The target is a transcription regulator PadR N-terminal domain-containing protein from Pyrodictiaceae.

Target sequence: MASQALEMRARYMVLLLLAEGPKTGYELIKRIRSALGEVGAAASPGTVYPVLRSLEEEGFIEASEEPHGARQRKVYRITRRGLEQLLRMVNRGLHVIEAAIRLHIDAARGLARVEPGGELRPLLEETVERLERIEELTESLIEALRGILAAVPTA

Starting minibinder: DDILKEFGVDPDDPNNPARTFIFFLDVLFYIYNMGYEKEAEAFIRAFRETGGDPRALADFFEEFLRRHQ

A model of the two together, with the target as the first chain:
């Protein structure tokens, strides 16, 4: 029940990572943990492999056996249908980010009204600096998407 | 409380608001991806109105799941 939301997050992360190129299930688990830190700590074979099976059944990813030394390994790659689904999920993920930013704006307005003491200055400066880095990343993403859009035929 | 437990949220621990916020974001992402934009906005309002109370958020999500199987 509630695990449906955790599954949805895992589906999104798997598709994002496979858009970079083919990966094994082990590589996916490692990358999810690395990318999300404490948030990604729940990524495990028990949570990720069922997601891989579901995505494969839906046609969003496919698996093939590839040589790895003297053995075979199962490598997953995203399909065209998977890339289309990923784009829809990216849009929904950006809605979540927007909602989170709006909630932080509400909090900042509340903090301004209570006139915080000087002991909060280092934390406020760190927060602003982090937001400036996020702004730079957002501009990079916009530039990348505009490059893709310029290559897409006009309707 | 079973929903909160799955997300590692202890509603009685005032020092764990980050896990509650992550729970909120995960559920919000799910609701959006299921195509229920109005319900997603209602969930955001519930967060604001309750100050992010984990039990209130879990109750909302449980009711959402019951209605939208």
């Amino acid at each position: 029940m509630a695990s449906q939301a955790l599954e949805m997050r895992a589906r999104y992360m798997v598709l994002l990572l496979l858009a970079e190129g083919p990966k094994t299930g082990y590589e996916l688990i490692k990358r999810i943990r690395s990318a999300l830190g404490e948030v990604g700590a729940a990524a495990s074979p028990g949570t990720v492999y069922p997601v891989l099976r579901s995505l494969e059944e839906e046609g969003f990813i496919e698996a093939s056996e590839e040589p790895h030394g003297a053995r075979q390994r199962k490598v997953y790659r995203i399909t065209r249908r998977g890339l289309e689904q990923l784009l829809r999920m990216v849009n929904r993920g950006l809605h979540v980010i927007e909602a989170a930013i709006r909630l932080h704006i509400d909090a900042a307005r509340g903090l301004a009204r209570v006139e915080p003491g000087g002991e909060l200055r280092p934390l406020l400066e760190e927060t602003v600096e982090r937001l400036e880095r996020i702004e730079e990343l957002t501009e990079s993403l916009i530039e990348a998407l505009r490059g893709i859009l310029a290559a897409v035929p006009t309707a | 409380d079973d929903i909160l437990k799955e997300f590692g949220v202890d509603p009685d621990d005032p020092n764990n608001p980050a896990r509650t916020f992550i729970f909120f974001l995960d559920v919000l992402f799910y609701i959006y991806n299921m195509g229920y934009e109005k319900e997603a906005e209602a969930f955001i309002r519930a967060f604001r109105e309750t100050g992010g109370d984990p039990r209130a958020l879990a109750d909302f999500f449980e009711e959402f799941l019951r209605r939208h199987q």

All structures and effects on binding described here were computed, and none has been tested by experiment.

The first mutant put isoleucine in place of both Phe29 and Phe47 of the binder, and computed binding went down sharply from the starting design, the initial baseline. Phe29, on binder helix 2, had nestled among the target's Met8, Tyr12, Met89, Arg92, Gly93 and Val96, while Phe47, on helix 3, had rested on target Leu103. The mutant could not be placed reliably, but isoleucine probably lacked the reach of these rings.

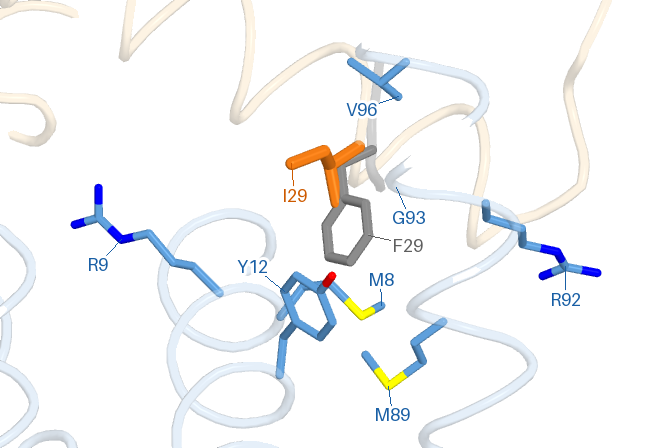
Isoleucine in place of binder Phe29 near target Met8, Tyr12 and Val96, with the old side chain gray, the new one orange and target residues blue. The close-ups each come from a single predicted structure, whose polar contacts are dashed; the discussion ignores those that don't recur across predictions.

With phenylalanine in place of Asp26 and arginine in place of Ile44, predicted affinity decreased greatly. Asp26 had formed a salt bridge with target Arg9, and Ile44 had touched target Ala99. No dependable complex emerged, though losing a charge pair and putting a charge on a nonpolar patch were both plausible costs.

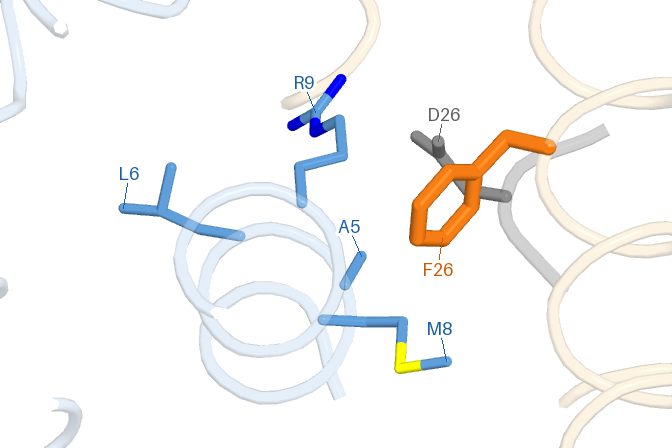
Phenylalanine in place of binder Asp26, near target Leu6 and Arg9.

A mutant with tyrosine in place of Phe24 and leucine in place of Val27 was far inferior by the score. Phe24 had lain against target Leu103, whereas Val27 had no consistent partner. The binding mode became uncertain, so a buried hydroxyl or crowding within the binder remained only guesses.

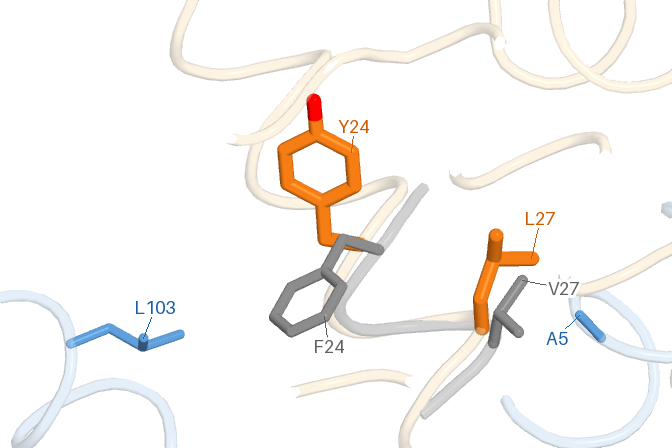
Tyrosine in place of binder Phe24 and leucine in place of Val27, with target Ala5 and Leu103.

Tryptophan in place of Phe7, glutamine in place of Met34 and tyrosine in place of Phe61 together increased predicted affinity. On binder helix 1, Trp7 kept the old ring's contacts with target Ala5 and Leu6, though not Ala2, and nearby Glu6 gained contact with target Leu6. Gln34, like the methionine, only grazed target Met8. On helix 4, Tyr61 still leaned on target Ala5 and added hydrogen bonds to the backbone of Ala2 and Ala5. Its hydroxyl plausibly suited the exposed backbone at the start of the target's helix, although no mutation was tested alone. This mutant became the baseline.

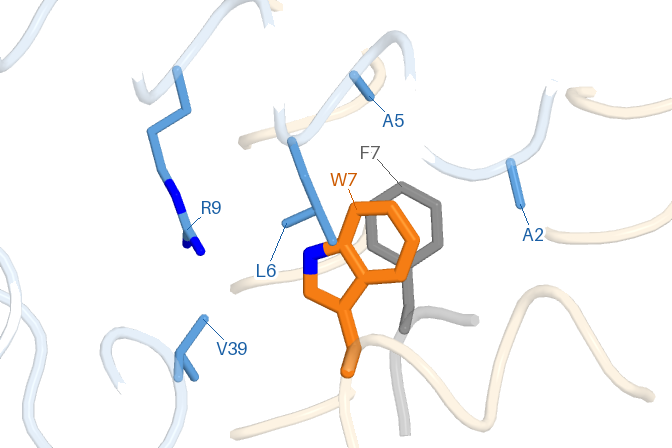
Tryptophan in place of binder Phe7, near target Ala2, Ala5 and Leu6.

Next came arginine in place of Leu25 and tyrosine in place of Asp26, a pair predicted to diminish binding severely. Arg25 still met target Val96, but brought a charge to a hydrophobic spot. Tyr26 spread over target Leu6, Arg9 and Val39 at the price of the salt bridge. Binder Ile22 also lost target Val39, and Tyr61 lost its hydrogen bond to target Ala5. The tyrosine's wider contact apparently could not offset these costs.

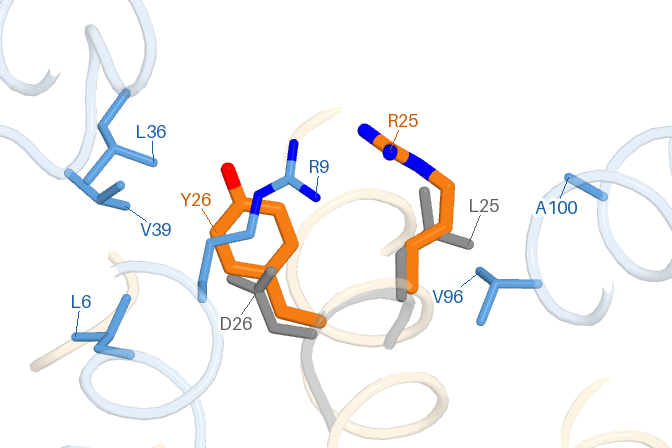
Tyrosine in place of binder Asp26 and arginine in place of Leu25, with target Arg9, Val39 and Val96.

Computed binding went down steeply with phenylalanine in place of Leu25 and lysine in place of Tyr61. The model gave no trustworthy arrangement. A ring may have been too bulky against target Val96, and flexible lysine may have been a poor substitute for tyrosine at target Ala2 and Ala5.

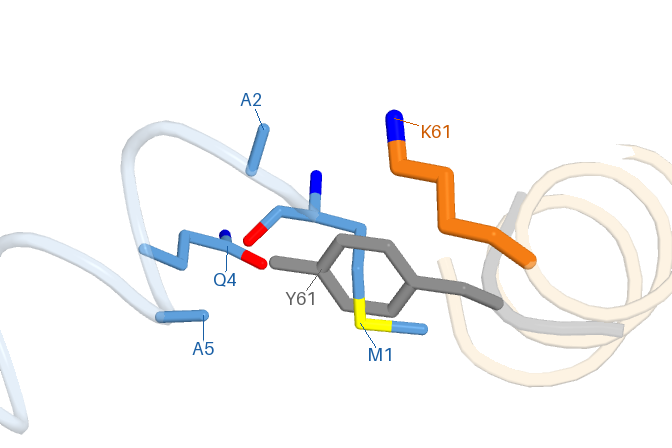
Lysine in place of binder Tyr61, near target Ala2 and Ala5.

The mutant carrying isoleucine in place of Val27 and lysine in place of Phe47 was inferior by the score. Position 27 only brushed target Ala5 either way. Lys47 still reached target Leu103, but a charged chain probably covered that leucine less well than a ring. Elsewhere, a salt bridge between binder Arg19 and target Glu38 disappeared.

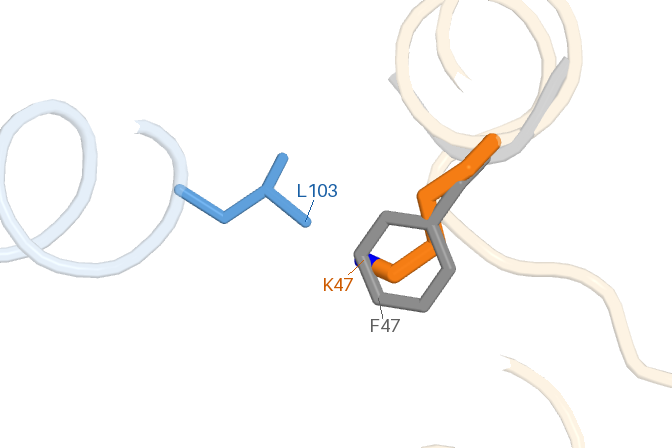
Lysine in place of binder Phe47, beside target Leu103.

Tryptophan in place of Phe21, combined with glutamine in place of Asn33, was predicted to boost binding. The larger ring on helix 2 kept target Ala100 and His104 and also reached Leu103. Gln33, a methylene longer than asparagine, retained target Met8 and Arg92, added contact with Met89 and hydrogen-bonded to its backbone; its own backbone bonded to Arg92. Binder Tyr61 gained a hydrogen bond to target Ser3, while Phe29 gave up target Met89 and Arg92. Extra reach at either mutated position could explain the gain, and both mutations entered the baseline.

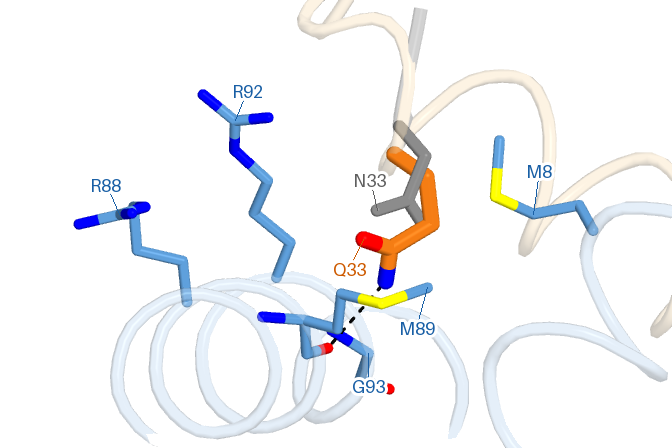
Glutamine in place of binder Asn33, near target Met8, Met89 and Arg92.

Predicted affinity decreased with glutamate in place of Asp26, asparagine in place of Tyr61 and tyrosine in place of Leu65. Glu26 preserved the salt bridge to target Arg9, and Tyr65 added target Met1 to the leucine's contact with Gln4. Asn61, however, made no lasting contact, and binder Glu6 lost its hold on target Ser3 and Leu6. The loosened grip on the target's N-terminus was the likeliest cause.

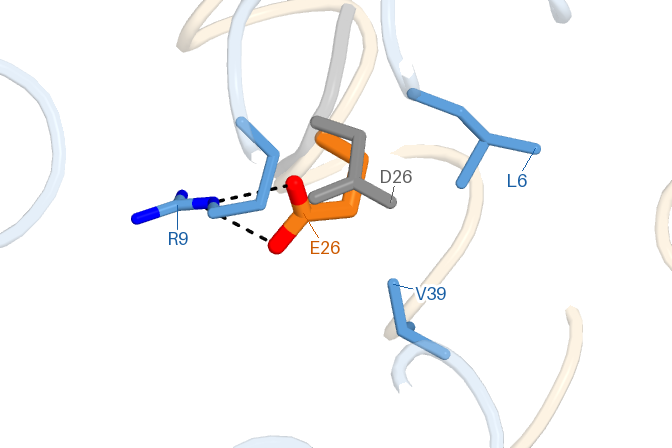
Glutamate in place of binder Asp26, near target Arg9.

Arginine in place of Tyr30 and glutamate in place of Phe47 sent computed binding far down. Tyr30, on helix 2, had covered target Gln4, Ala5 and Met8, and Phe47 had covered target Leu103. The resulting complex was too uncertain to read, but both mutations put charges on largely nonpolar surfaces.

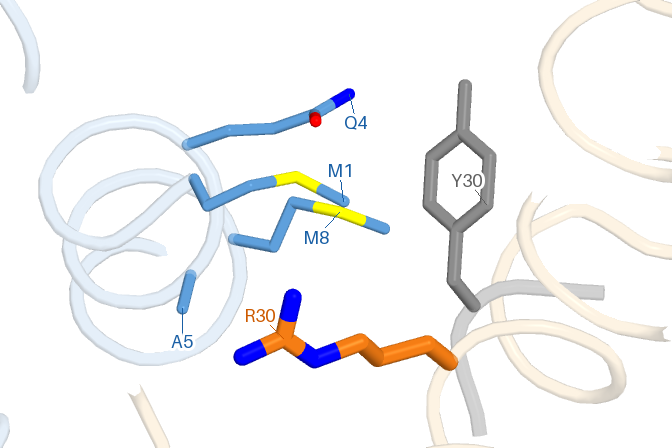
Arginine in place of binder Tyr30, near target Gln4, Ala5 and Met8.

Another mutant had asparagine in place of Tyr30, glutamine in place of Tyr32 and serine in place of Gln33. It was much inferior by the score and lacked a credible docked position. Shrinking these helix 2 residues presumably uncovered target Met8, Met89, His95 and Val96, the last two having been partners of Tyr32.

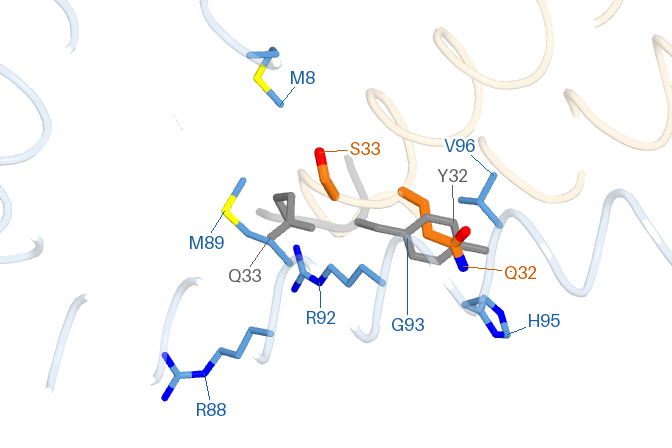
Serine in place of binder Gln33 and glutamine in place of Tyr32, with target Met89, Arg92, His95 and Val96.

Valine in place of each of Trp7, Tyr30 and Tyr61 was predicted to diminish binding greatly. All three rings had gathered around target Ala5. No reliable placement was found, and valine, though hydrophobic, was probably too short to rebuild that enclosure and had no side-chain group for hydrogen bonding.

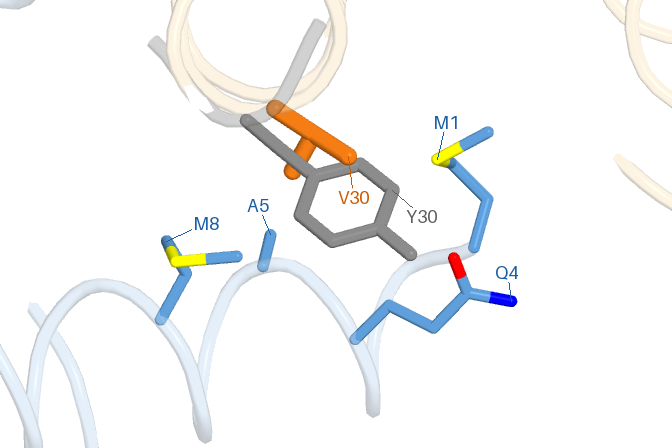
Valine in place of binder Tyr30, near target Gln4, Ala5 and Met8.

With tyrosine in place of Ile44 and serine in place of Tyr61, predicted affinity decreased steeply. Tyr44 extended from target Ala99 to Arg102 and Leu103. Ser61 touched only target Met1, without the hydrogen bonds to Ser3 and Ala5, and binder Glu6 and Trp7 lost contact with target Ser3. As with asparagine at 61, a small polar residue seemed unable to stand in for tyrosine.

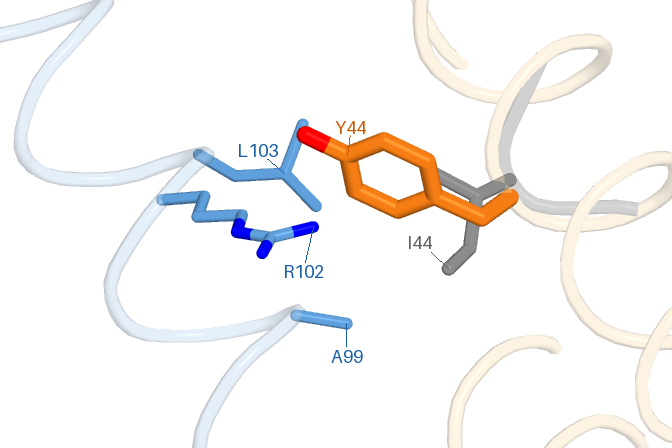
Tyrosine in place of binder Ile44, near target Ala99, Arg102 and Leu103.

Asparagine in place of Arg19 and valine in place of Phe29 made a mutant that was far inferior by the score. Asn19, on helix 2, lost the salt bridge to target Glu38. Val29 kept only target Val96, abandoning Met8, Tyr12 and Gly93, and binder Leu25 slipped off Val96. Glycine has no side chain, so target Gly93 probably left a hollow that a ring could fill and valine could not.

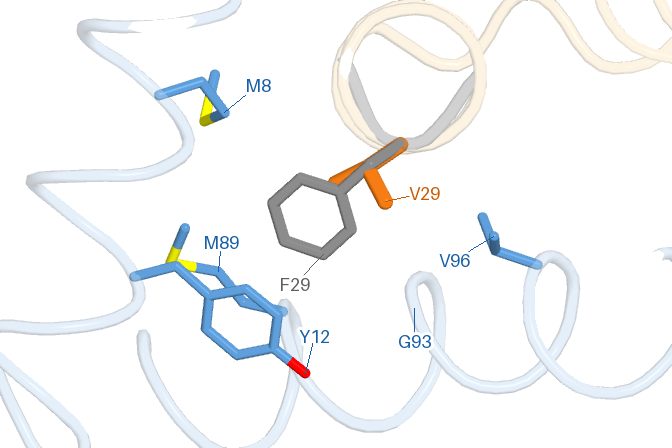
Valine in place of binder Phe29, near target Met8, Tyr12, Gly93 and Val96.

Computed binding went down heavily with leucine in place of Phe29 and asparagine in place of Gln33. Leu29 likewise touched only target Val96, and Asn33 lost both the contact and the hydrogen bond with target Met89. Since asparagine had been present in earlier baselines, the missing ring was the stronger suspect.

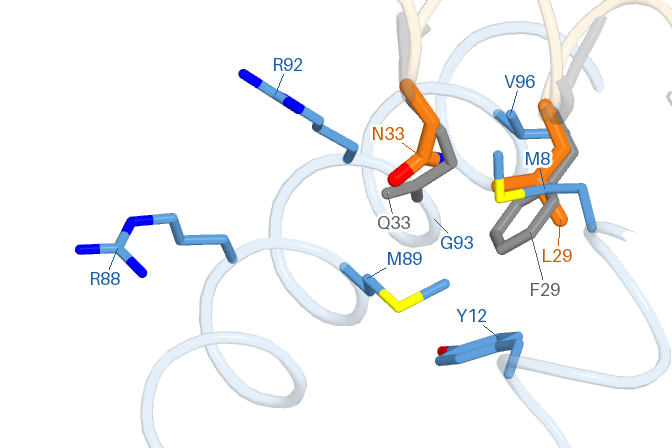
Leucine in place of binder Phe29 and asparagine in place of Gln33, with target Tyr12, Met89 and Val96.

Serine in place of Asp1 and phenylalanine in place of Glu37 increased predicted affinity. Neither residue at the binder's N-terminal tip engaged the target consistently. On helix 3, Glu37 had only skimmed target His95, whereas Phe37 settled against it. This ring-to-ring contact was the more visible explanation, although each mutation also removed a negative charge. Both were carried into the baseline.

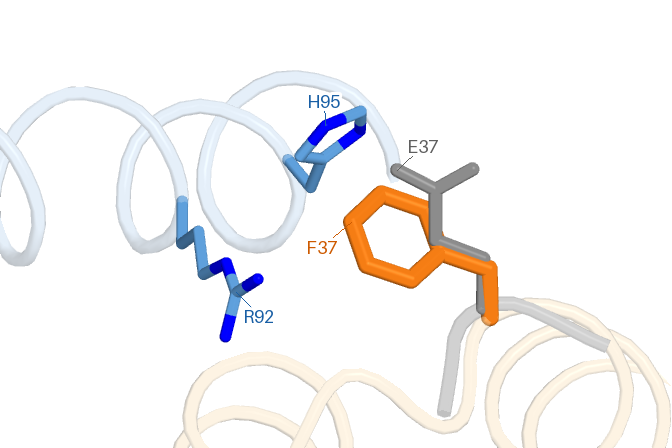
Phenylalanine in place of binder Glu37, near target Arg92 and His95.

The combination of asparagine in place of Arg19 and arginine in place of Tyr61 was predicted to diminish binding sharply. In this baseline Arg19 had hydrogen-bonded to the backbone of target Glu38, and Tyr61 to target Ser3 and Ala5. Neither replacement found a stable partner, and binder Glu6 again let go of target Ser3 and Leu6. Length alone did not appear to suffice at 61.

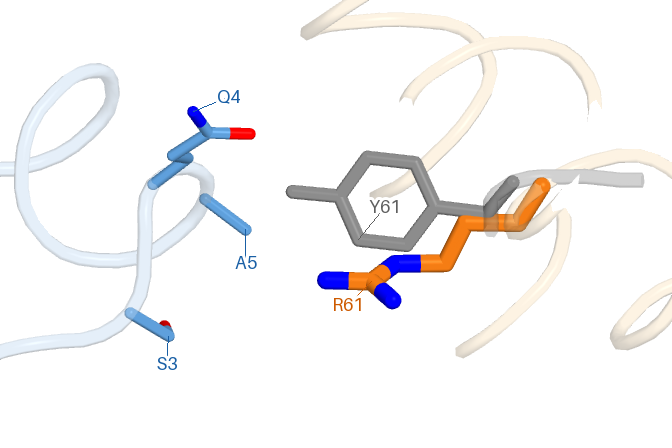
Arginine in place of binder Tyr61, near target Ser3, Gln4 and Ala5.

For lysine in place of Arg48 with aspartate in place of Tyr61, computed binding went far down. Lys48, on helix 3, preserved both the contact with target Leu103 and the salt bridge to Asp106. Asp61 traded the tyrosine's hydrogen bonds for a touch on target Met1, making it the more probable cause.

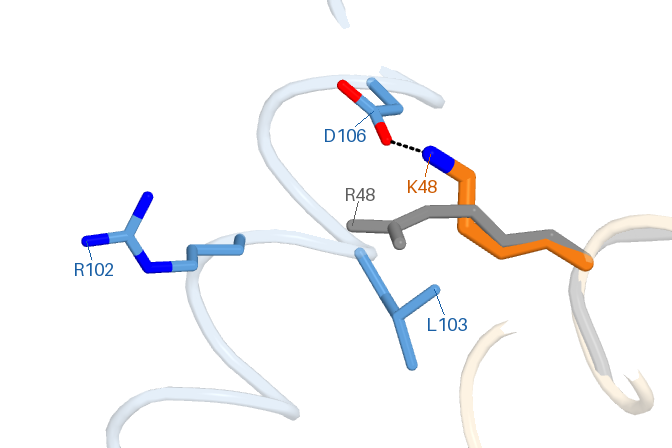
Lysine in place of binder Arg48, near target Leu103 and Asp106.

The best design overall was therefore the baseline carrying Ser1, Trp7, Trp21, Gln33, Gln34, Phe37 and Tyr61. It was far superior to the start by the score, and its interface was modeled with confidence.

Final minibinder: SDILKEWGVDPDDPNNPARTWIFFLDVLFYIYQQGYFKEAEAFIRAFRETGGDPRALADFYEEFLRRHQ

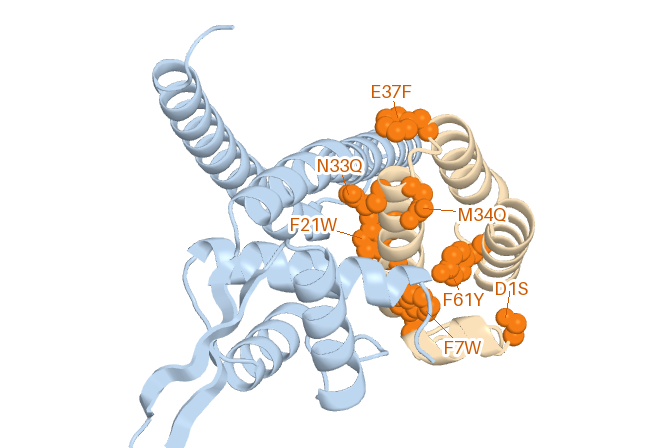
The whole final complex, with the target pale blue, the binder pale orange and side chains differing from the start as orange spheres.

Because mutations always came in groups, the preferences at single positions remain inferences. The predictions favored an aromatic-rich binder face, with phenylalanine at 29 among target Met8, Tyr12, Gly93 and Val96, tryptophan at 7 and tyrosine at 30 around target Ala5, and tyrosine at 61 hydrogen-bonding to target Ser3 and Ala5. Along the target's helix from His95 to His104, they favored rings at binder positions 21, 24, 32, 37 and 47, supported by aliphatic residues at 25, 28 and 44.

The favored polar residues had specific partners: an acid at 26 for target Arg9, arginine at 19 for target Glu38, a base at 48 for target Asp106, and glutamine at 33 for the backbone of target Met89. The predictions argued against shrinking the rings at 29 and 30, replacing Tyr61 with a nonaromatic residue, giving up the acid at 26, or placing charges against the target's Val96, Ala99 and the part of Leu103 covered by binder Phe47.